The target is a sugar diacid recognition domain-containing protein from Desulfofundulus, possibly a single domain of it.

Target (residues named without a chain label): MELRLDVARQITEFIYQETGHHTIVCDRTGTIIADSAEARLGTVHKGARTILTSPVDEYSVTSEEAAASGGTMKEGFNLAIKVNGEKIGTFGIAGC

Starting antibody Fv (heavy chain HC and light chain LC, each numbered sequentially): VH: QVQLLESGAVLARPGTSVKISCKASGFKFKGYRDHWVKQRPGQGLEWIGGNSEAGEDTMYDPKFQGRVTITADTSTSTVFMELSSLRSEDTAVYYCARSLRYTFAYWGQGTLVTVSS VL: DIQMTQSPSSLSASVGDRVTITCKASQDYYGGLSWYQQKPEKAPKSLIYYTNRLADGVPSRFSGSGSGTDYTLTISSLQPEDFATYYCLQHRYAIRTFGGGTKVEIK

Folding the sequences together gives this model.
């Protein structure tokens, strides 16, 4: 199963509107395909890459890592999106 | 009813700066992304850059990097674009736009900037 | 940067004609594409978002399709109010790129 772009983008926009926390969705390559802030679309998220290329299912970005990233990561929390045990992408929320 | 209202036309001399405002009214949700688009007379649309209405996550097309500054004033719901070191090819209409679903769903009326030679 | 090449740059058509406008990306693309209509001396107006979704209030004679590098806007039966310039916009990347435009003129 593949992530639907329009669904990912609708979910991230909805969460941002309801919470004030920016959110991202990455595809299987760790590339940001949905970003409520729009500013990181098309970039690779290192936390997402870590989730997608290892056994870990989550990745917290510290304020220090965010500062060192040159703007590619925000402080926050990232999770694997799994269907039938397969990681098909990641979800991230900033400021949590 | 939603509206993006831009500031009036500007006549400027080469080497000076211009600052255009875009005031948003009637919008329901918070934290919109705002963008600026250039159109030279008889030419197509060209994206300049954008930010959030809170002034965060500012991005610029590299073509404009270093000459353009996009800022916001949340207390007045106003976004600004300042273009410096003006030259004749900067003569254009400048639109502000507000995105919904990554698409420019709302547009200002455009601000004509004329740079005299 | 992704370049978006629109074709044709202009076309002449009659009311009732089927019109197809293409937008070609310089590399593989899946990030969604939007289409805009602009009449002389007016701001652009959104027509299509996410490649094939109609914006609110847009007549059903407008449709969008495409995948990979090739995207199309179709007007199934051209109406007098449809004579305008049409632009595509890529938003796979944060840095947006418009196509060069397609002017649709009365024959």
């Amino acid at each position: 199963m593949e992530l639907r772009l329009d669904v990912a983008r609708q979910i991230t926009e909805f969460i941002y509107q309801e919470t004030g926390h920016h959110t991202i969705v990455c595809d299987r390559t760790g590339t940001i395909i949905a970003d409520s802030a729009e500013a990181r679309l098309g970039t690779v998220h290192k936390g997402a890459r870590t989730i997608l290329t290892s056994p870990v299912d989550e990745y917290s970005v510290t304020s220090e890592e965010a500062a060192a990233s040159g703007g590619t990561m925000k402080e926050g929390f990232n999770l694997a999106i799994k269907v039938n045990g397969e990681k098909i992408g990641t979800f991230g929320i900033a400021g949590c | 009813q939603v509206q993006l209202l831009e500031s009036g036309a500007v006549l400027a001399r080469p080497g000076t700066s211009v600052k255009i405002s875009c005031k948003a009214s009637g919008f329901k949700f918070k934290g919109y992304r705002d963008h600026w688009v250039k159109q030279r007379p008889g030419q197509g649309l060209e994206w300049i850059g954008g930010n959030s209405e809170a002034g965060e996550d500012t991005m610029y097309d590299p073509k404009f990097q270093g000459r353009v500054t996009i800022t916001a004033d949340t207390s007045t719901s106003t976004v600004f674009m300042e273009l410096s070191s003006l030259r004749s090819e900067d003569t254009a209409v400048y639109y502000c736009a507000r995105s919904l679903r990554y698409t420019f769903a709302y547009w200002g009326q455009g601000t004509l900037v004329t740079v005299s030679s | 940067d992704i370049q978006m090449t629109q074709s044709p740059s202009s076309l002449s058509a009659s009311v009732g004609d089927r019109v197809t406008i293409t937008c070609k990306a310089s590399q593989d693309y899946y990030g969604g594409l939007s289409w805009y209509q602009q009449k002389p001396e007016k701001a652009p107006k959104s027509l299509i978002y996410y490649t094939n979704r109609l914006a609110d209030g847009v007549p059903s004679r407008f449709s969008g399709s495409g995948s990979g590098t090739d995207y199309t806007l179709t007007i199934s039966s051209l109406q007098p109010e449809d004579f305008a310039t049409y632009y595509c916009l890529q938003h796979r990347y944060a840095i947006r790129t418009f196509g060069g435009g397609t002017k649709v003129e009365i024959k």

All structures and binding outcomes here are computed predictions; none has been measured.

Problem: What follows from HC G to W at position 31 and R to H at 33, with LC G to M at both 31 and 32?

Solution: Predicted binding is reduced, and the starting design remains the incumbent. HC W31 packs against Y16, Q17 and G20, and LC M32 against L5 and R9, where the glycines hardly reached. HC H33 keeps the arginine's contacts with A37 and E38, so the contacts leave the loss unexplained.

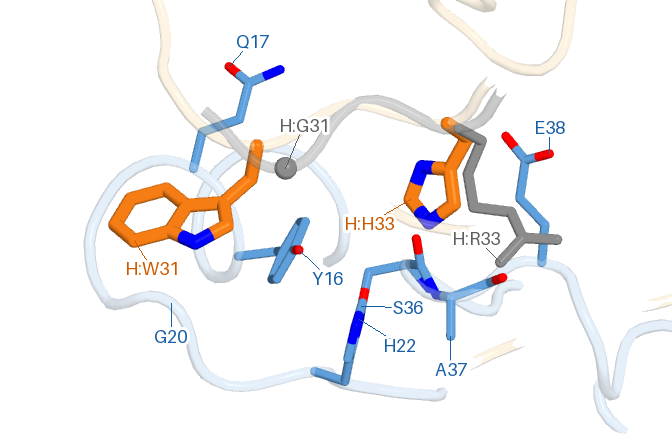
HC R to H at position 33 and G to W at 31 near Y16 and E38, with old side chains gray, new ones orange and target residues blue. Each close-up shows one of several predicted models, with close polar atoms joined by dashes; only those that persist from model to model count as bonds in the text.

Problem: How does a mutant fare with HC F to D at position 29, R to M at 33 and D to Y at 57, plus LC Y to N at 93?

Solution: It shows a predicted loss. HC M33 cannot make the arginine's hydrogen bond to the A37 backbone, and LC N93 gives up packing against G42. HC Y57 trades a salt bridge with K74 for broader packing. Any of these may contribute.

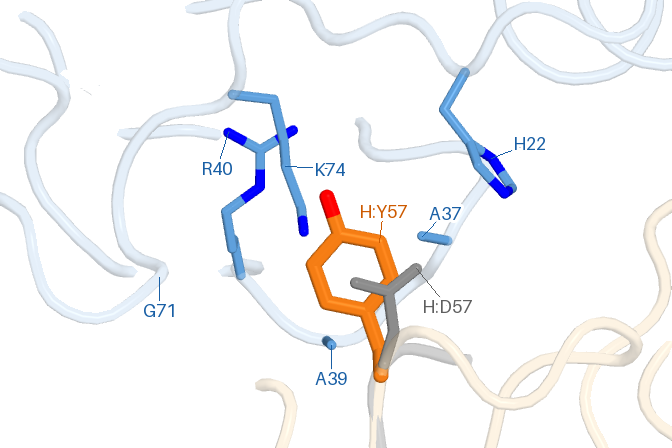
HC D to Y at position 57, with A37, A39, R40 and K74.

Problem: What about LC Y to H at position 30, G to H at 32 and R to N at 96?

Solution: Predicted binding is greatly reduced. The mutant cannot be placed reliably, so its contacts are unknown. LC R96 had formed a salt bridge with E38, which a short, neutral asparagine could not reproduce.

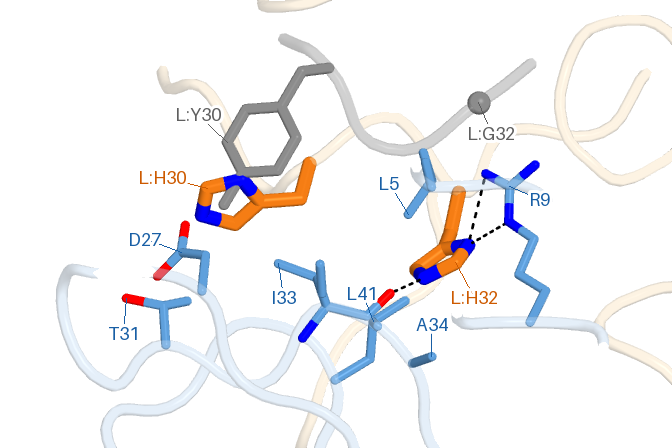
LC G to H at position 32 and Y to H at 30, with L5 and R9.

Problem: What is the effect of HC K to R at position 30 and R to M at 33, with LC A to Q at 94?

Solution: The result is a predicted loss. HC R30 adds hydrogen bonds to Q17, and LC Q94 adds one to the A39 backbone. However, HC M33 loses the arginine's hold on A37, and HC H35 its bond to E38, perhaps outweighing the additions.

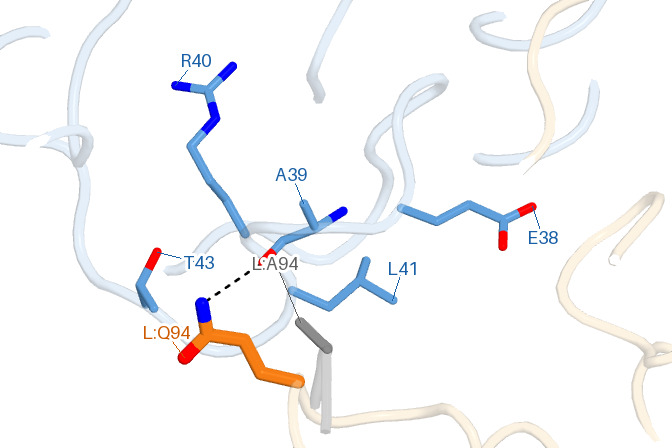
LC A to Q at position 94, with A39, R40, L41 and T43.

Problem: What happens with HC D to Y at position 57, plus LC G to Y at 32 and R to W at 92?

Solution: Predicted binding is improved, and this mutant becomes the incumbent. Where glycine only grazed L5, LC Y32 packs against L5, R9 and L41 and hydrogen-bonds to the I33 backbone. LC W92 covers T31, I33, L41 and G42, a surface the arginine scarcely met. HC Y57 exchanges the K74 salt bridge for wider packing and a hydrogen bond to R40. Aromatic rings plausibly suit the nonpolar surface around L41, though no mutation is tested alone.

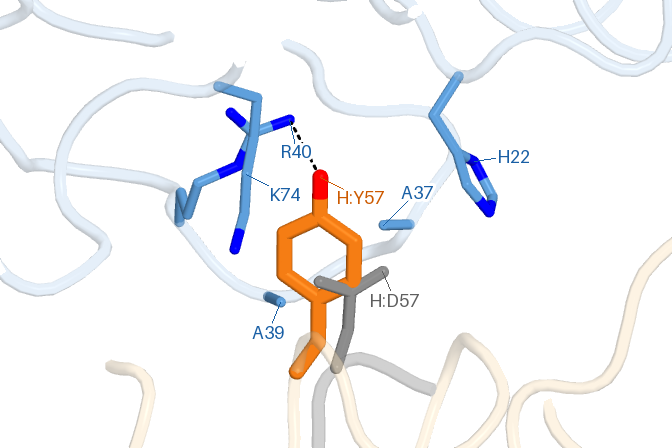
HC D to Y at position 57, beside A37, A39, R40 and K74.

Problem: How does the incumbent respond to HC Y to H at position 102, with LC Y to F at 32 and Y to N at 50?

Solution: The predicted loss is large. HC H102 retains R9 but loses D35, E38 and L41. LC F32 lacks the hydroxyl for bonding to I33 and leaves L5 and L41, while LC N50 lets go of R9. Together, the tyrosines seem to supply both packing surface and anchoring hydrogen bonds.

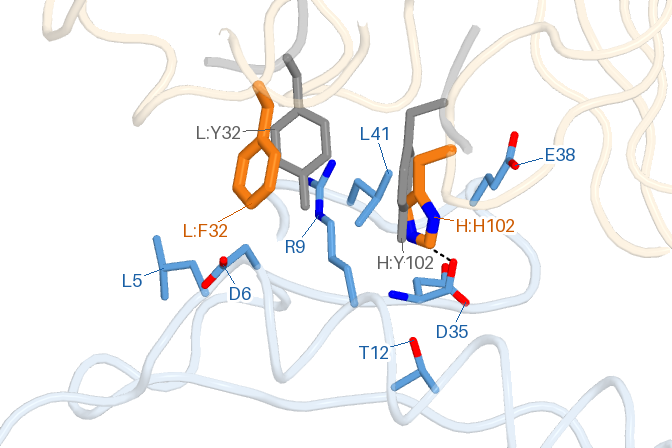
HC Y to H at position 102 and LC Y to F at 32, with R9, D35, E38 and L41.

Problem: What comes of HC E to L at position 53 and E to Y at 56, with LC R to K at 96?

Solution: Predicted binding is reduced. HC L53 loses a hydrogen bond to H22, and HC Y56 swaps a salt bridge with K74 for packing against H22 and A94. LC K96 keeps the bond to the E38 backbone. The glutamates may suit this polar patch better.

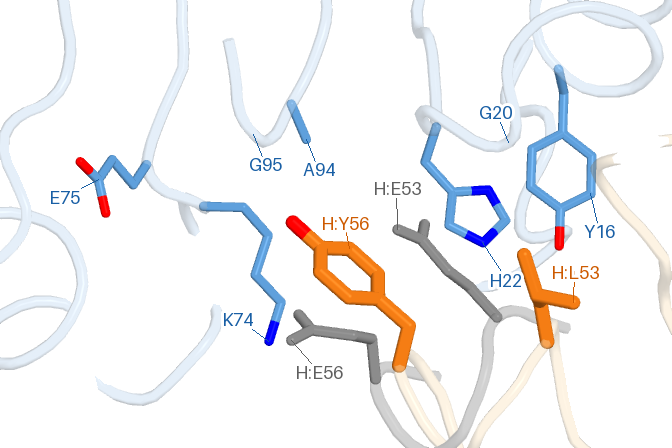
HC E to Y at position 56 and E to L at 53 near H22 and K74, with the incumbent overlaid on the mutant's pose.

Problem: What do HC K to R at position 30 and R to H at 101 do alongside LC A to N at 94?

Solution: They bring a predicted gain, and all are carried forward. HC R30 keeps the lysine's bonds to Q17, adds one to the Y16 backbone, and packs against Y16, Q17 and G20. The other two sites remain marginal contacts. Arginine's multiple donors may suit the backbone carbonyls near this helix end, though its effect is not isolated.

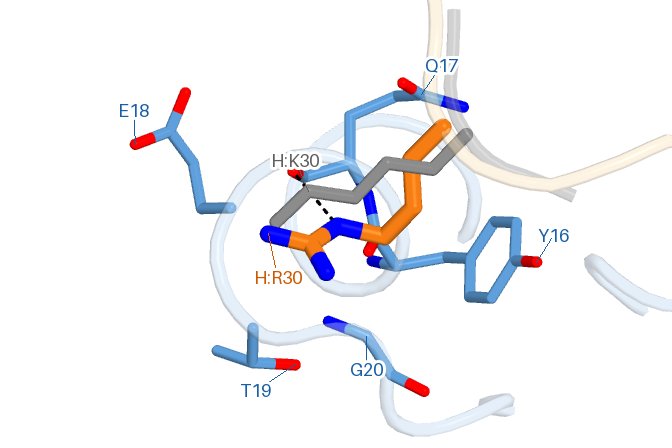
HC K to R at position 30, with Y16, Q17 and G20.

Problem: How do HC R to M at position 30, HC R to N at 33 and LC N to M at 94 fare?

Solution: Predicted binding is reduced. HC M30 loses the whole network around Y16 and Q17. HC N33 hydrogen-bonds to A37 and E38 but cannot keep the salt bridges with E13 and E38. Packing of LC M94 against A39 apparently does not compensate.

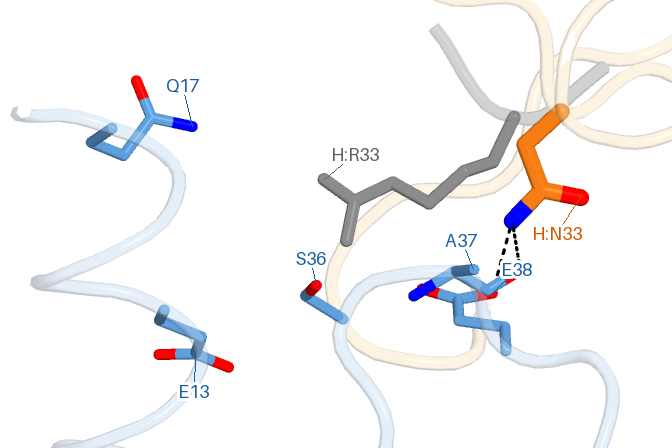
HC R to N at position 33, with E13, A37 and E38.

Problem: What results from HC F to E at position 29 and Y to H at 32, with LC Y to R at 30 and Y to L at 93?

Solution: A predicted gain makes this the new incumbent. LC R30 forms a salt bridge with D27, whereas the tyrosine only brushed L5 and R9. LC L93 preserves the backbone bond to L41 and packing against G42, and both HC sites stay peripheral. The new charge pair is a plausible but unproven cause.

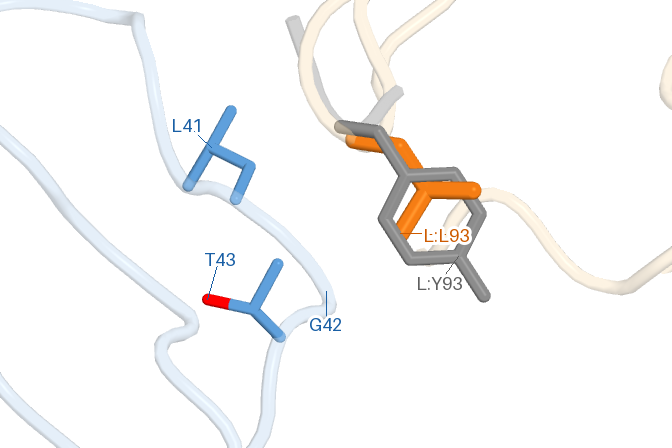
LC Y to L at position 93, with L41, G42 and T43.

Problem: What about HC G to P at position 31 and R to M at 33, with LC H to S at 91 and N to Q at 94?

Solution: This mutant gives a predicted loss. HC M33 forfeits both salt bridges and the bond to S36, and HC R30 loses its bonds to Q17. New packing by HC P31 against Y16 and LC Q94 against R40 and T43 seems insufficient in return.

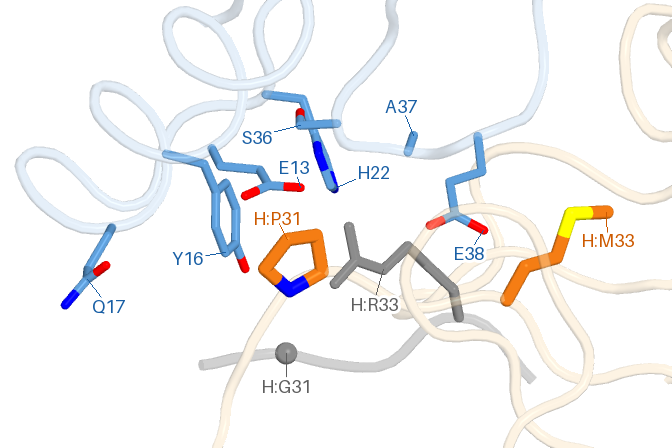
HC R to M at position 33 and G to P at 31, with E13, Y16 and E38.

Problem: What follows from HC Y to N at position 57, with LC Y to A at 32, H to D at 91 and R to Y at 96?

Solution: Predicted binding is sharply reduced, and the antibody sits differently. The broad packing of both original tyrosines disappears, as does the bond from LC R96 to E38. LC D91 pairs with R9, but removing several anchors probably matters more.

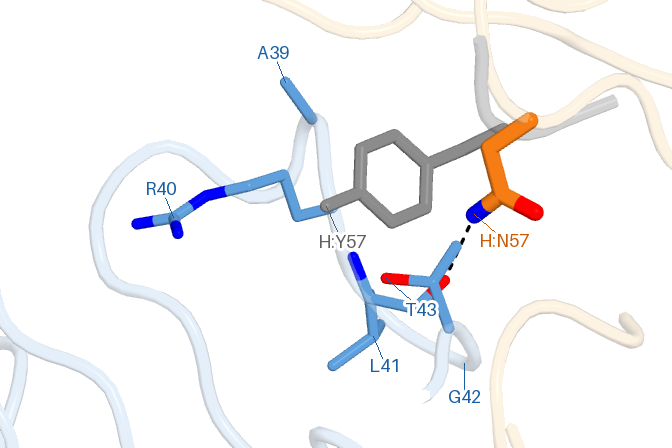
HC Y to N at position 57 near A39 and L41, with the incumbent overlaid on the mutant's pose.

Problem: What is the effect of LC Y to H at position 50, N to D at 94 and R to L at 96?

Solution: There is a predicted loss. LC H50 still packs against R9, and LC D94 stays marginal. LC L96 cannot donate the arginine's hydrogen bond to the E38 backbone, and HC R33 loses its contacts with E13, S36 and A37, suggesting a disturbance across both chains.

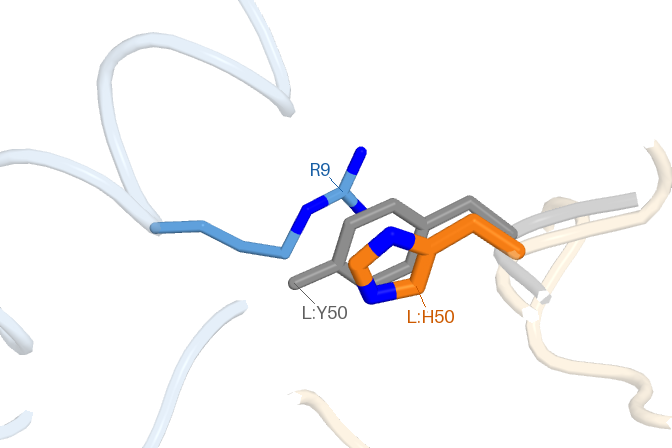
LC Y to H at position 50, beside R9.

Problem: What happens with HC K to T at position 28, R to M at 33 and L to R at 100?

Solution: Predicted binding is essentially unchanged, and the incumbent stays. HC M33 replaces the arginine's polar network with packing against A39, while the other two sites make little or no contact. New hydrogen bonds from HC G31 to Y16 and HC H32 to E13 may compensate, although they also appear in the preceding mutant.

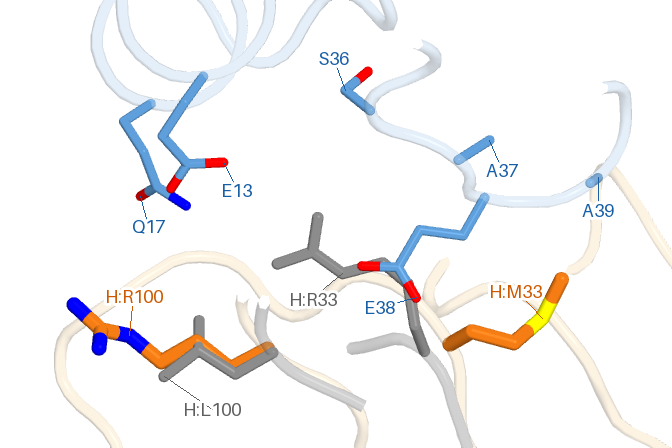
HC R to M at position 33 and L to R at 100, with E13, E38 and A39.

Problem: How does a mutant fare with HC G to L at position 31 and Y to G at 57, plus LC R to G at 96?

Solution: It suffers a large predicted loss, and the pose shifts. HC G57 loses the tyrosine's packing against H22, A37, A39 and K74, LC G96 loses the bond to E38, and HC L31 finds no lasting partner. The glycines probably strip support from around E38.

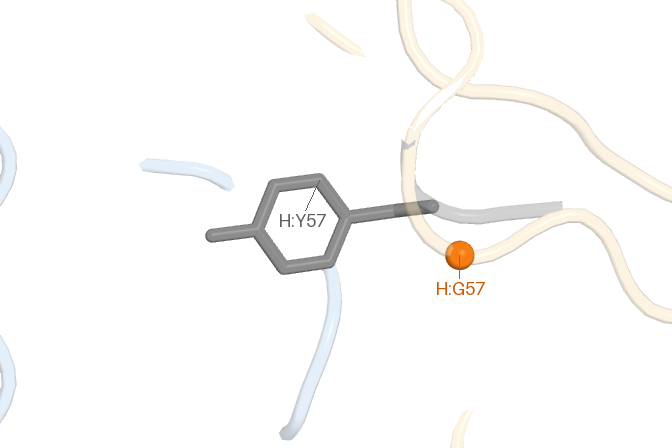
HC Y to G at position 57, with the incumbent overlaid on the mutant's pose.

Problem: What comes of HC L to Y at position 100, with LC Y to D at 32 and Y to L at 50?

Solution: Predicted binding is reduced. HC Y100 gains packing against E13, and LC L50 retains R9. LC D32 forms a salt bridge with R9 but abandons L5, I33 and L41, suggesting that a charge pair cannot replace the ring on this largely nonpolar patch.

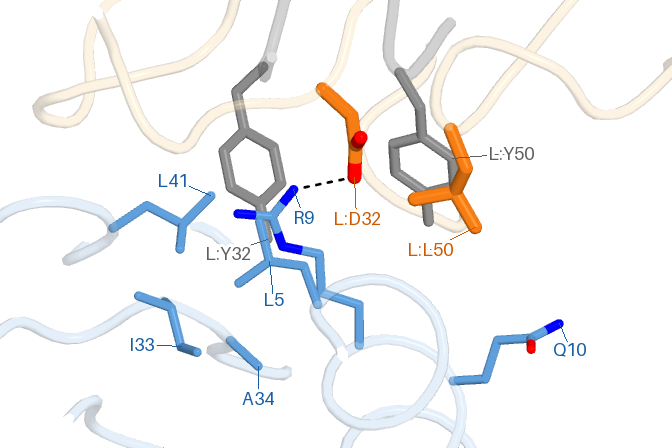
LC Y to D at position 32 and Y to L at 50, with L5, R9, I33 and L41.

The best design carries HC E29, R30, H32, Y57 and H101, and LC R30, Y32, W92, L93 and N94. Its predicted binding is greatly improved over the start, and its interface is modelled with confidence.

Final sequence: VH: QVQLLESGAVLARPGTSVKISCKASGFKERGHRDHWVKQRPGQGLEWIGGNSEAGEYTMYDPKFQGRVTITADTSTSTVFMELSSLRSEDTAVYYCARSLHYTFAYWGQGTLVTVSS VL: DIQMTQSPSSLSASVGDRVTITCKASQDYRGYLSWYQQKPEKAPKSLIYYTNRLADGVPSRFSGSGSGTDYTLTISSLQPEDFATYYCLQHWLNIRTFGGGTKVEIK

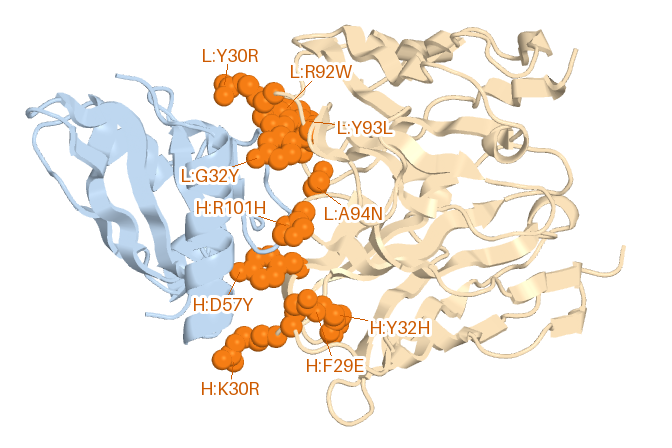
The final complex, with the target pale blue, the binder pale orange and side chains that differ from the start as orange spheres.

The predictions favor aromatic side chains around R9 and the target loop from A37 to G42. Tyrosines at HC 102 and LC 32 combine packing with hydrogen bonds to the target backbone, while HC Y57, LC Y50 and LC W92 extend the covered surface. LC 93 bonds through its own backbone and accepts leucine.

They also favor arginine facing acids and backbone carbonyls: HC 30 at Y16 and Q17, LC 30 at D27, and LC 96 at E38. HC R33, bridging E13 and E38, is usually worth keeping, though one mutant replaces it without predicted cost. HC E53 and HC S99 add hydrogen bonds to Y16 and E38, respectively.

Because the mutations come in groups, these preferences are inferences. The predictions disfavor shrinking the interface tyrosines, replacing LC R96, and trading established polar contacts for extra nonpolar bulk.